Swapping side chains on a minibinder for a plant AB hydrolase-1 domain protein

The target, an AB hydrolase-1 domain-containing protein from Mesangiospermae: MVKRKDLATAMNARIVGSGKETIVLAHGFGGDQSVWDKVLPDLAACHRVLLFDWCFSGAVKDPTLYDPVRYSSYDAFVEDLISILDEMKLTSTVFVGHSMSGMIGCIASVRRPDLFGRLVLVGPSPR

The starting minibinder, 77 residues long: MEILVIGSDDDVRIKLNVEPVEEDGEKLYKVNQSIYVEKDDKEPVYSSTIYVLKEDYIDYLEKVLFYFDDIKDEFVN

Predicted structure:
């Protein structure tokens, strides 16, 4: 297994805004971090906000990061999330996950409770 | 830990306060469930405490998240 060095950079992780608490915004499947554009200015006015793109996203430049076999379950996504938070030295975050990304946050919080202070799970859009 | 579950198109919120506990040598999550119907409500319309086995916890959360509309309908008719 190749170690995933600089994963935060490879997944376009960025922090905007300032504040004591860091909010982590995790887009759902099929998108990228731009899904948060409408809410980001208000959040960043009062908080530090971490955004990133999942490895499957078209916004991720390195196509070798996404291996469909490895990402056949939540586990690989959970590992990537934990890695980014560790690389950026973030703890006790407020994790906001849309749809399936909410479940990734739930699983991550069981494995690494030190990284998560609160979770916000946003249900899927109405069908 | 506080977990907030929300939908994209209404004011209903499900707030879970989750605490790991041990009872009779068994590891559990103590979950206080509160449901708020209106955006500005300061009091839940429903509140209860349940105990969830450690191996059932992720499945429980998944049901709350993906069955949010069914849960909502029990309290907002």
């Amino acid at each position: 297994m190749v170690k995933r060095k600089d994963l935060a950079t490879a997944m376009n992780a960025r922090i905007v805004g300032s504040g004591k608490e860091t909010i982590v915004l995790a887009h759902g499947f099929g998108g990228d971090q731009s899904v948060w554009d409408k809410v980001l200015p208000d959040l960043a006015a009062c908080h530090r906000v971490l955004l990133f793109d999942w490895c499957f996203s078209g916004a991720v430049k390195d196509p070798t990061l996404y291996d469909p076999v490895r990402y056949s379950s939540y586990d690989a996504f959970v590992e990537d999330l934990i890695s980014i938070l560790d690389e950026m030295k973030l703890t006790s975050t407020v994790f906001v996950g849309h749809s399936m990304s909410g479940m990734i946050g739930c699983i991550a919080s069981v494995r690494r409770p030190d990284l998560f202070g609160r979770l916000v799970l946003v249900g899927p859009s109405p069908r | 830990m506080e977990i907030l579950v929300i939908g994209s198109d209404d004011d209903v919120r499900i707030k879970l306060n989750v605490e790991p506990v041990e009872e009779d040598g068994e590891k559990l999550y103590k979950v206080n469930q509160s449901i708020y119907v209106e955006k500005d409500d300061k009091e839940p319309v429903y509140s209860s405490t349940i105990y969830v086995l450690k191996e059932d916890y992720i499945d429980y959360l998944e049901k709350v998240l993906f069955y949010f509309d069914d849960i909502k309908d029990e309290f907002v008719n």

The site comprised a target helix bearing Met103, Cys106, Ile107 and Val110, a strand from Arg118 to Val122, and a loop from Gly123 to Arg127. The binder paired its first strand with the target's and laid its helix alongside. Below, residues numbered above 77 are the target's and all others are the binder's. Every structure and binding outcome here was predicted by computer, not measured.

Trial 1 applied M1L, E2D and I58M to the starting design. Met1 had touched Leu119, Glu2 lay against Arg118, and Ile58 met Cys106 and Ile107. Predicted affinity decreased. The new residues kept those partners and Met58 added Val110, so the contacts did not explain the loss. The starting design remained the running best.

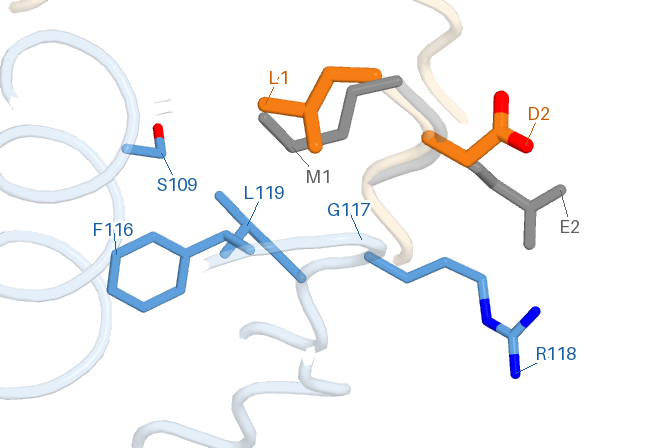
M1L and E2D near the target's Arg118 and Leu119, with old side chains gray, new ones orange and target residues blue. Only one of the repeated predictions is pictured each time, with dashes for its possible hydrogen bonds; only those that persist from model to model count as bonds in the text.

Trial 2 combined M1E, E2V and I3R. Met1 and Ile3 had rested on Leu119, Ile3 also on Leu121, and Glu2 on Arg118. Predicted affinity decreased sharply, and no reliable binding arrangement emerged. Placing two charges against leucines was probably costly.

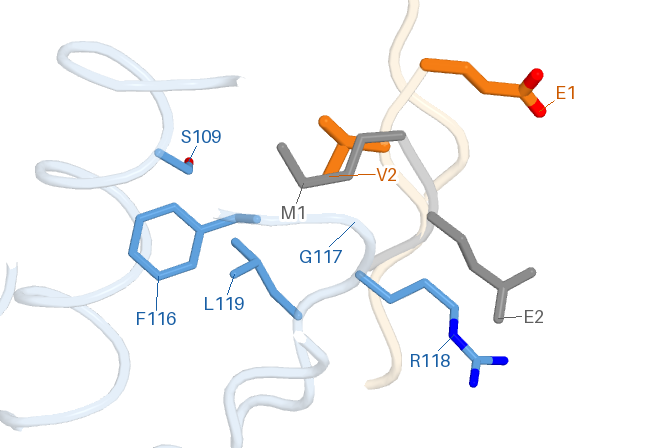
E2V and M1E, overlaid on the earlier pose, near the target's Arg118 and Leu119.

Trial 3 made V5I, L65I and D69Q. Val5 had contacted Leu121, Leu65 touched Met103 and Leu121, and Asp69 had no steady partner. Predicted affinity increased, making this the running best. Both isoleucines kept the old contacts and reached Pro124, and Ile65 also met Ser125 and Pro126. Elsewhere, Glu2 gained a salt bridge to Arg118, while Phe66 left Ser99, Met100 and Met103. Fuller nonpolar packing against the loop may have helped, though no swap was tested alone.

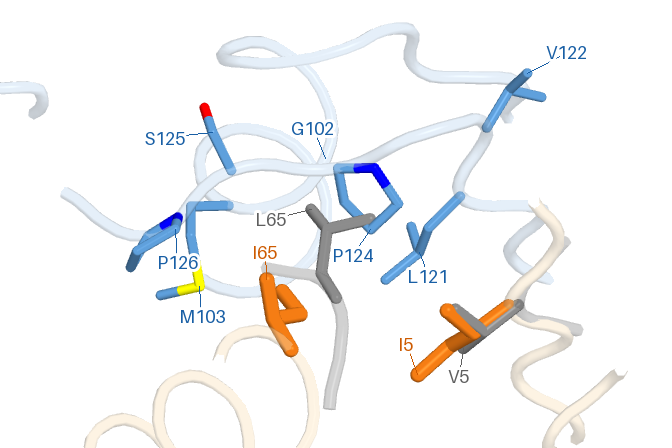
L65I and V5I among the target's Met103, Leu121, Pro124, Ser125 and Pro126.

In trial 4 the swaps were L4G, Y57F and E62D. Leu4 had made backbone hydrogen bonds to Leu119 and Leu121, and Tyr57 touched Val110. In the running best, Glu62 lay against Met103 and Pro126 and held Arg127 by a salt bridge and a hydrogen bond to its backbone. A large decrease in predicted affinity followed, with no trustworthy pose. Glycine may have loosened the strand, and the shorter aspartate may have fallen short of Arg127.

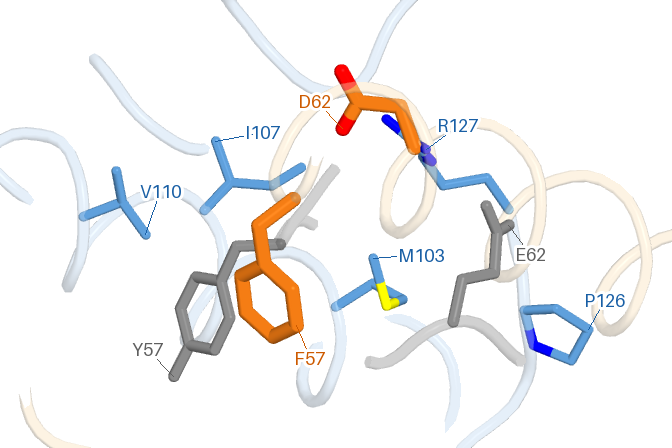
E62D and Y57F, overlaid on the earlier pose, with the target's Met103, Val110 and Arg127.

Trial 5 tested G7A, Y57F and F66E. Gly7 had grazed Gly123, Tyr57 sat on Val110, and Phe66 only brushed Pro126. Predicted affinity was about unchanged, and the swaps were not kept. Glu66 settled against Pro126 and Phe57 still met Val110, suggesting that the tyrosine hydroxyl mattered little.

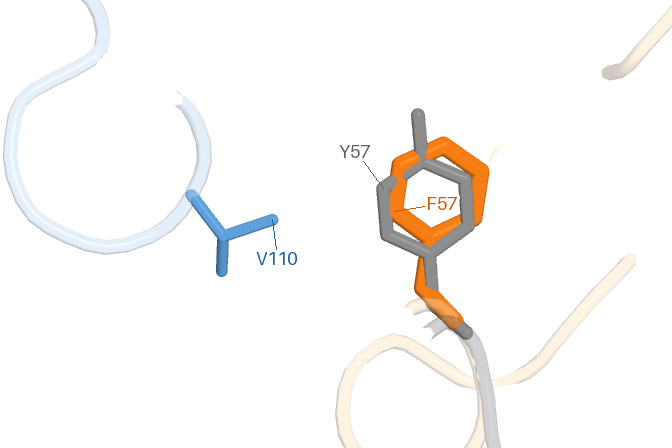
Y57F beside the target's Val110.

Trial 6 joined R13A and V37L, at positions without steady target contacts, to F66E, where phenylalanine had skimmed Pro126. The result was an increase in predicted affinity, and all three swaps entered the running best. Glu66 rested on Pro126 and Phe68 gained Pro124, while Ala13 and Leu37 stayed off the target. Since F66E had brought no gain with its trial 5 companions, the other two swaps may have contributed through the binder's own fold.

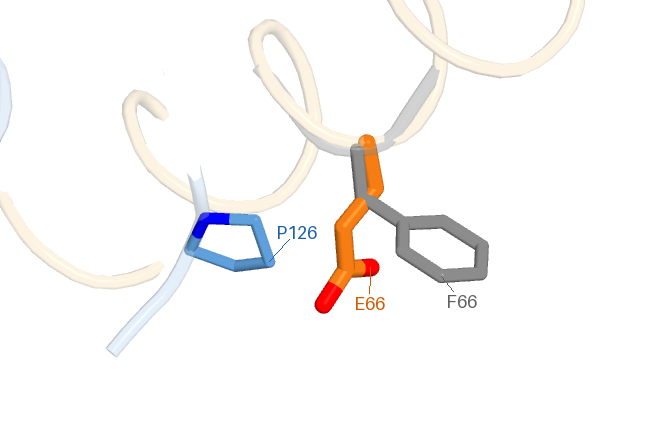
F66E beside the target's Pro126.

Trial 7 introduced G7A, E23I and E38N. Gly7 had lightly touched Gly123, and neither glutamate had a lasting partner on the target. Predicted affinity held about level, so the running best stood. The contacts were likewise unchanged.

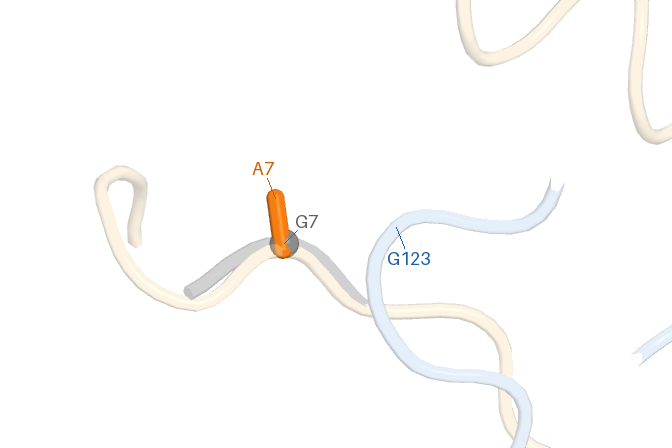
G7A next to the target's Gly123.

Trial 8 grouped G7A with S8P and S48K. Of the old residues, only Gly7 had a steady brush with the target, at Gly123. There was little change in predicted affinity, and nothing was carried forward. Pro8 picked up Val122, but that extra contact brought no evident benefit.

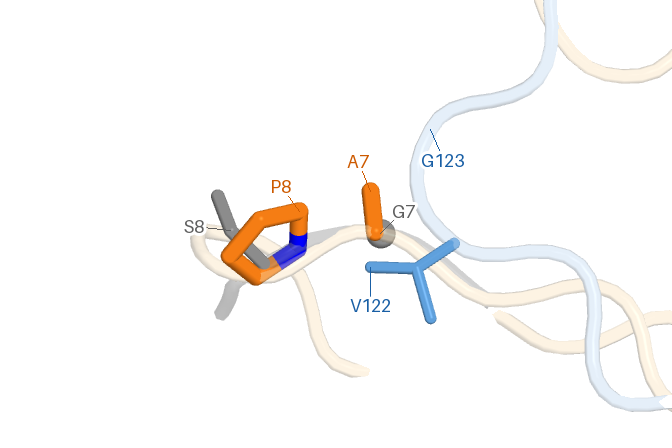
S8P and G7A by the target's Val122 and Gly123.

Trial 9 brought in I6S, Y29A and I65V. Ile6 had covered Val120 and Val122, Tyr29 grazed Val110, and Ile65 stretched from Met103 and Leu121 to the loop. Predicted affinity decreased. Ser6 kept its backbone hydrogen bonds but lost both valines, Ala29 lost Val110, and Val65 retained only the loop. The smaller side chains probably left nonpolar surface uncovered.

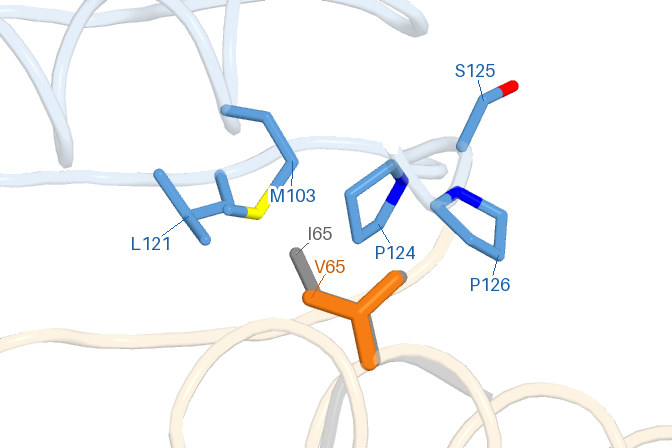
I65V with the target's Met103, Leu121 and Pro124 to Pro126.

Trial 10 consisted of E2V, L4E and E62I. Glu2 had formed a salt bridge with Arg118, Leu4 bonded to the target strand's backbone, and Glu62 held Arg127. Predicted affinity decreased steeply. Glu4 took over the Arg118 bridge, but Ile62 touched only Met103, and Asp59 lost its own salt bridge to Arg127. Releasing that arginine was a likely cause.

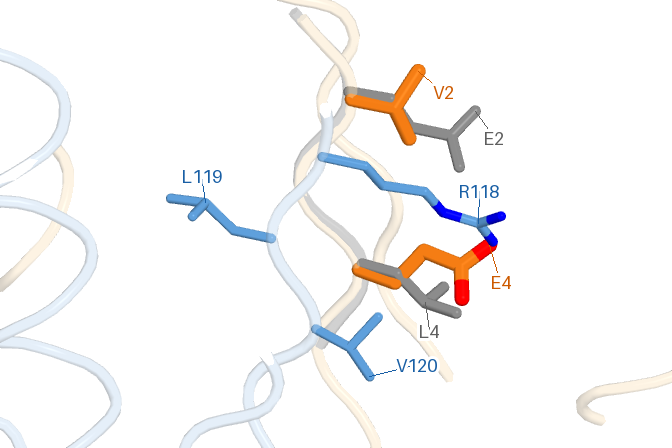
L4E and E2V along the target's Arg118, Leu119 and Val120.

For trial 11, the swaps were I5T, I6A and Y29N. Ile5 had contacted Leu121 and Pro124, Ile6 lay on Val120 and Val122, and Tyr29 just reached Val110. The decrease in predicted affinity was large, and the binder could not be placed with confidence. Trimming two neighboring isoleucines probably removed packing that supported the strand pairing.

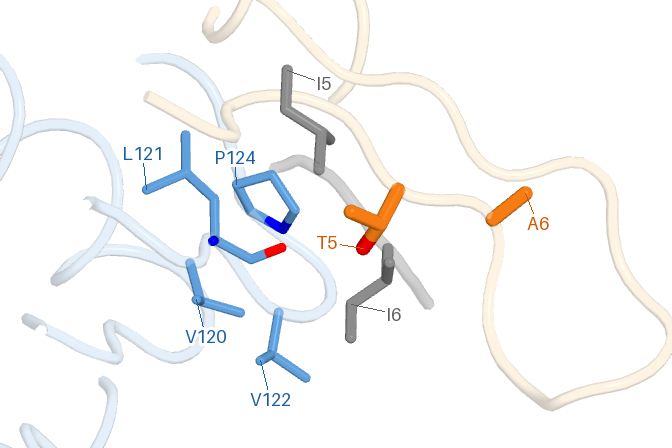
I6A and I5T, overlaid on the earlier pose, near the target's Val120, Leu121, Val122 and Pro124.

Trial 12 tried Y29I, D59P and E66V. Tyr29 had skimmed Val110, Asp59 paired with Arg127, and Glu66 touched Pro126. Here predicted affinity decreased. Val66 kept Pro126, but neither Ile29 nor Pro59 held a target contact. Proline removed a salt bridge and may also have strained the binder's helix.

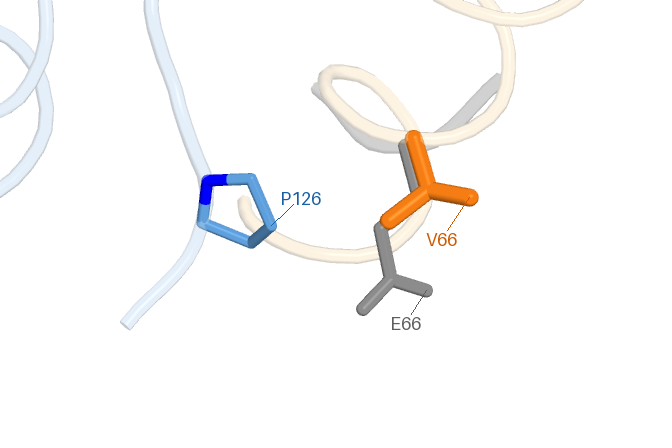
E66V against the target's Pro126.

Trial 13 made I3N, L4P and I58E. Ile3 had met Leu119 and Leu121, Leu4 hydrogen-bonded to their backbone, and Ile58 covered Cys106, Ile107 and Val110. Predicted affinity decreased greatly, leaving no dependable model of the complex. Proline lacks the backbone NH used in strand pairing, and the other swaps put polar groups against nonpolar surface, so any of them could have contributed.

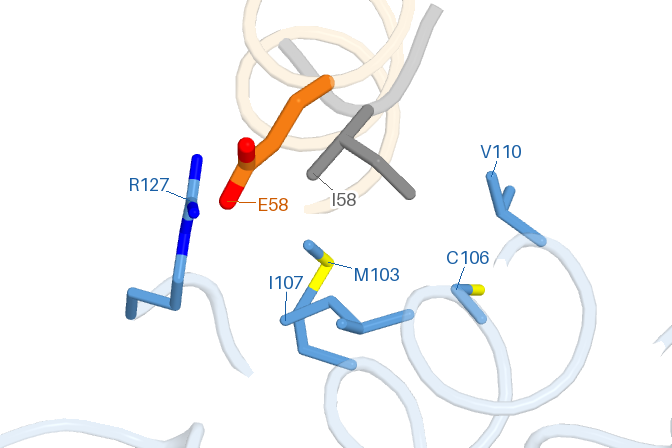
I58E, overlaid on the earlier pose, facing the target's Cys106, Ile107 and Val110.

Trial 14 combined I3W, E62D and I65F. Ile3 had lain on Leu119 and Leu121, Glu62 gripped Arg127, and Ile65 sat between Met103, Leu121 and the loop. A steep decrease in predicted affinity came with an uncertain pose. The rings may have crowded the interface, and aspartate may again have been too short.

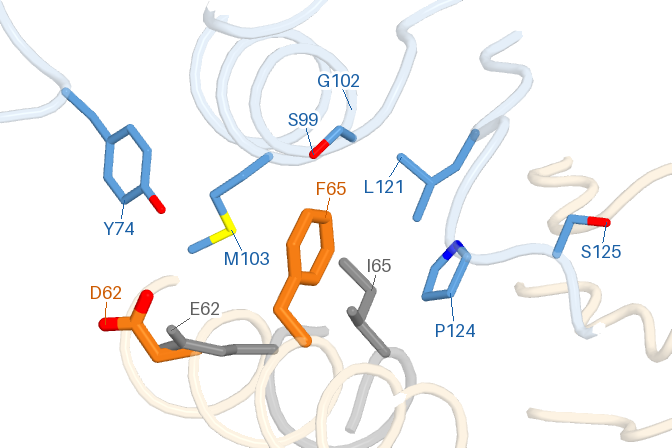
I65F and E62D near the target's Met103, Leu121 and Pro124.

Trial 15 used L4V, E62N and I65M. Leu4 had supplied backbone bonds, Glu62 engaged Arg127, and Ile65 spanned Met103, Leu121 and the loop. Predicted affinity decreased markedly. Val4 preserved the backbone bonds, but Asn62 kept only Met103, and Met65 only Met103 and Pro124. A weaker hold on the loop was the likely reason.

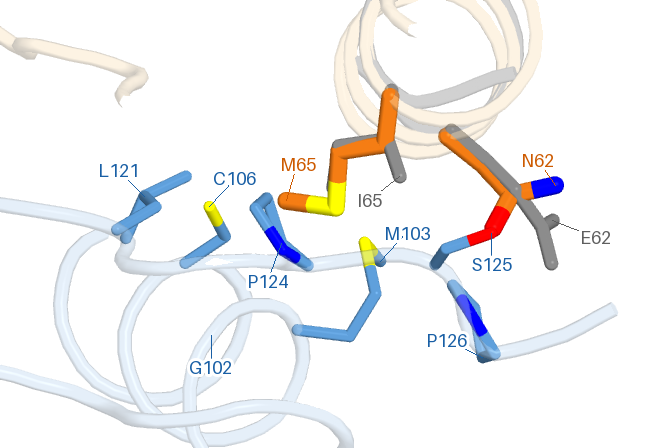
I65M and E62N with the target's Met103, Leu121, Pro124 and Pro126.

Trial 16 applied L4F, I5V and I65Y. Leu4 had paired with the target strand, while Ile5 and Ile65 shared Leu121 and Pro124. Predicted affinity showed a large decrease. Phe4 gained Arg118, and Tyr65 made many contacts, including hydrogen bonds to the backbone of Ser99 and Val122. Yet Val5 and Tyr65 both lost Pro124, and Asp59 lost Arg127. The bulky ring may have displaced the loop, showing that added contacts need not mean a better fit.

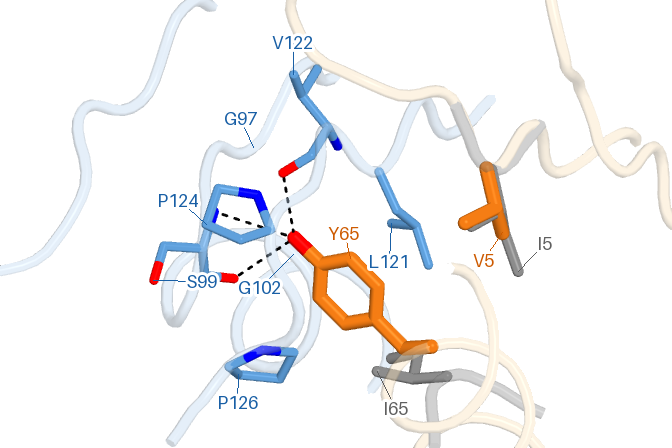
I65Y and I5V among the target's Ser99, Leu121, Val122 and Pro124.

Trial 17 tested L4V, G7T and E62V. Leu4 had bonded to the backbone of Leu119 and Leu121, Gly7 grazed Gly123, and Glu62 held Met103, Pro126 and Arg127. Predicted affinity decreased sharply. Contacts at positions 4 and 7 persisted, but Val62 kept only Met103, Asp59 lost Arg127, and Ile65 lost Leu121. This again pointed to the long, acidic Glu62 as important.

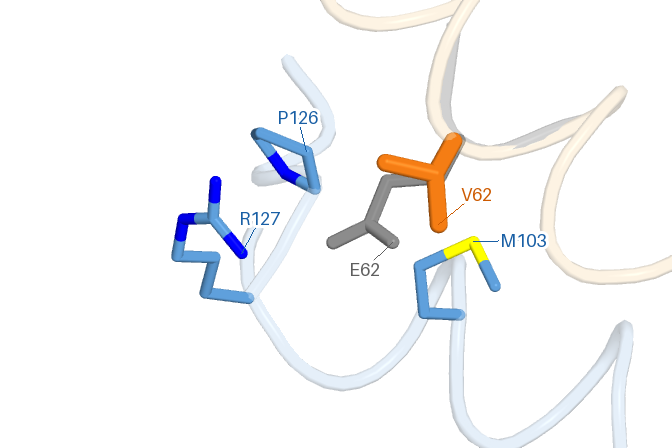
E62V beside the target's Met103, Pro126 and Arg127.

The overall best came from trial 6 and carried V5I, R13A, V37L, L65I, F66E and D69Q. Its predicted affinity had increased over the start, and its interface was modelled with confidence.

The final sequence: MEILIIGSDDDVAIKLNVEPVEEDGEKLYKVNQSIYLEKDDKEPVYSSTIYVLKEDYIDYLEKVIEYFQDIKDEFVN

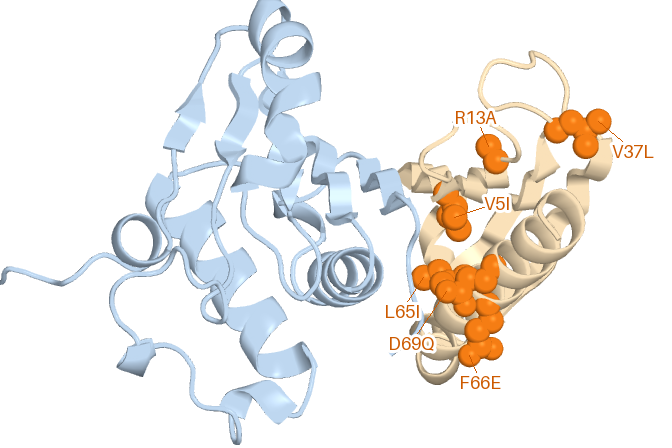
The final complex, with the target pale blue, the binder pale orange and side chains that differ from the start as orange spheres.

For this target, the predictions favored an intact binder strand, with backbone bonds from positions 2, 4 and 6 and isoleucines at 3, 5 and 6 covering Leu119 to Val122. On the binder's helix, they favored nonpolar Ile58 against Cys106, Ile107 and Val110, Ile65 between Met103, Leu121 and the loop, and acidic Asp59 and Glu62 at Arg127. Every variant that replaced Glu62 had much lower predicted affinity, although each carried other swaps too. Alanine at 7 and phenylalanine at 57 appeared tolerated. The predictions argued against glycine or proline at 4, small or polar side chains on the nonpolar patches, and aromatic rings at 65.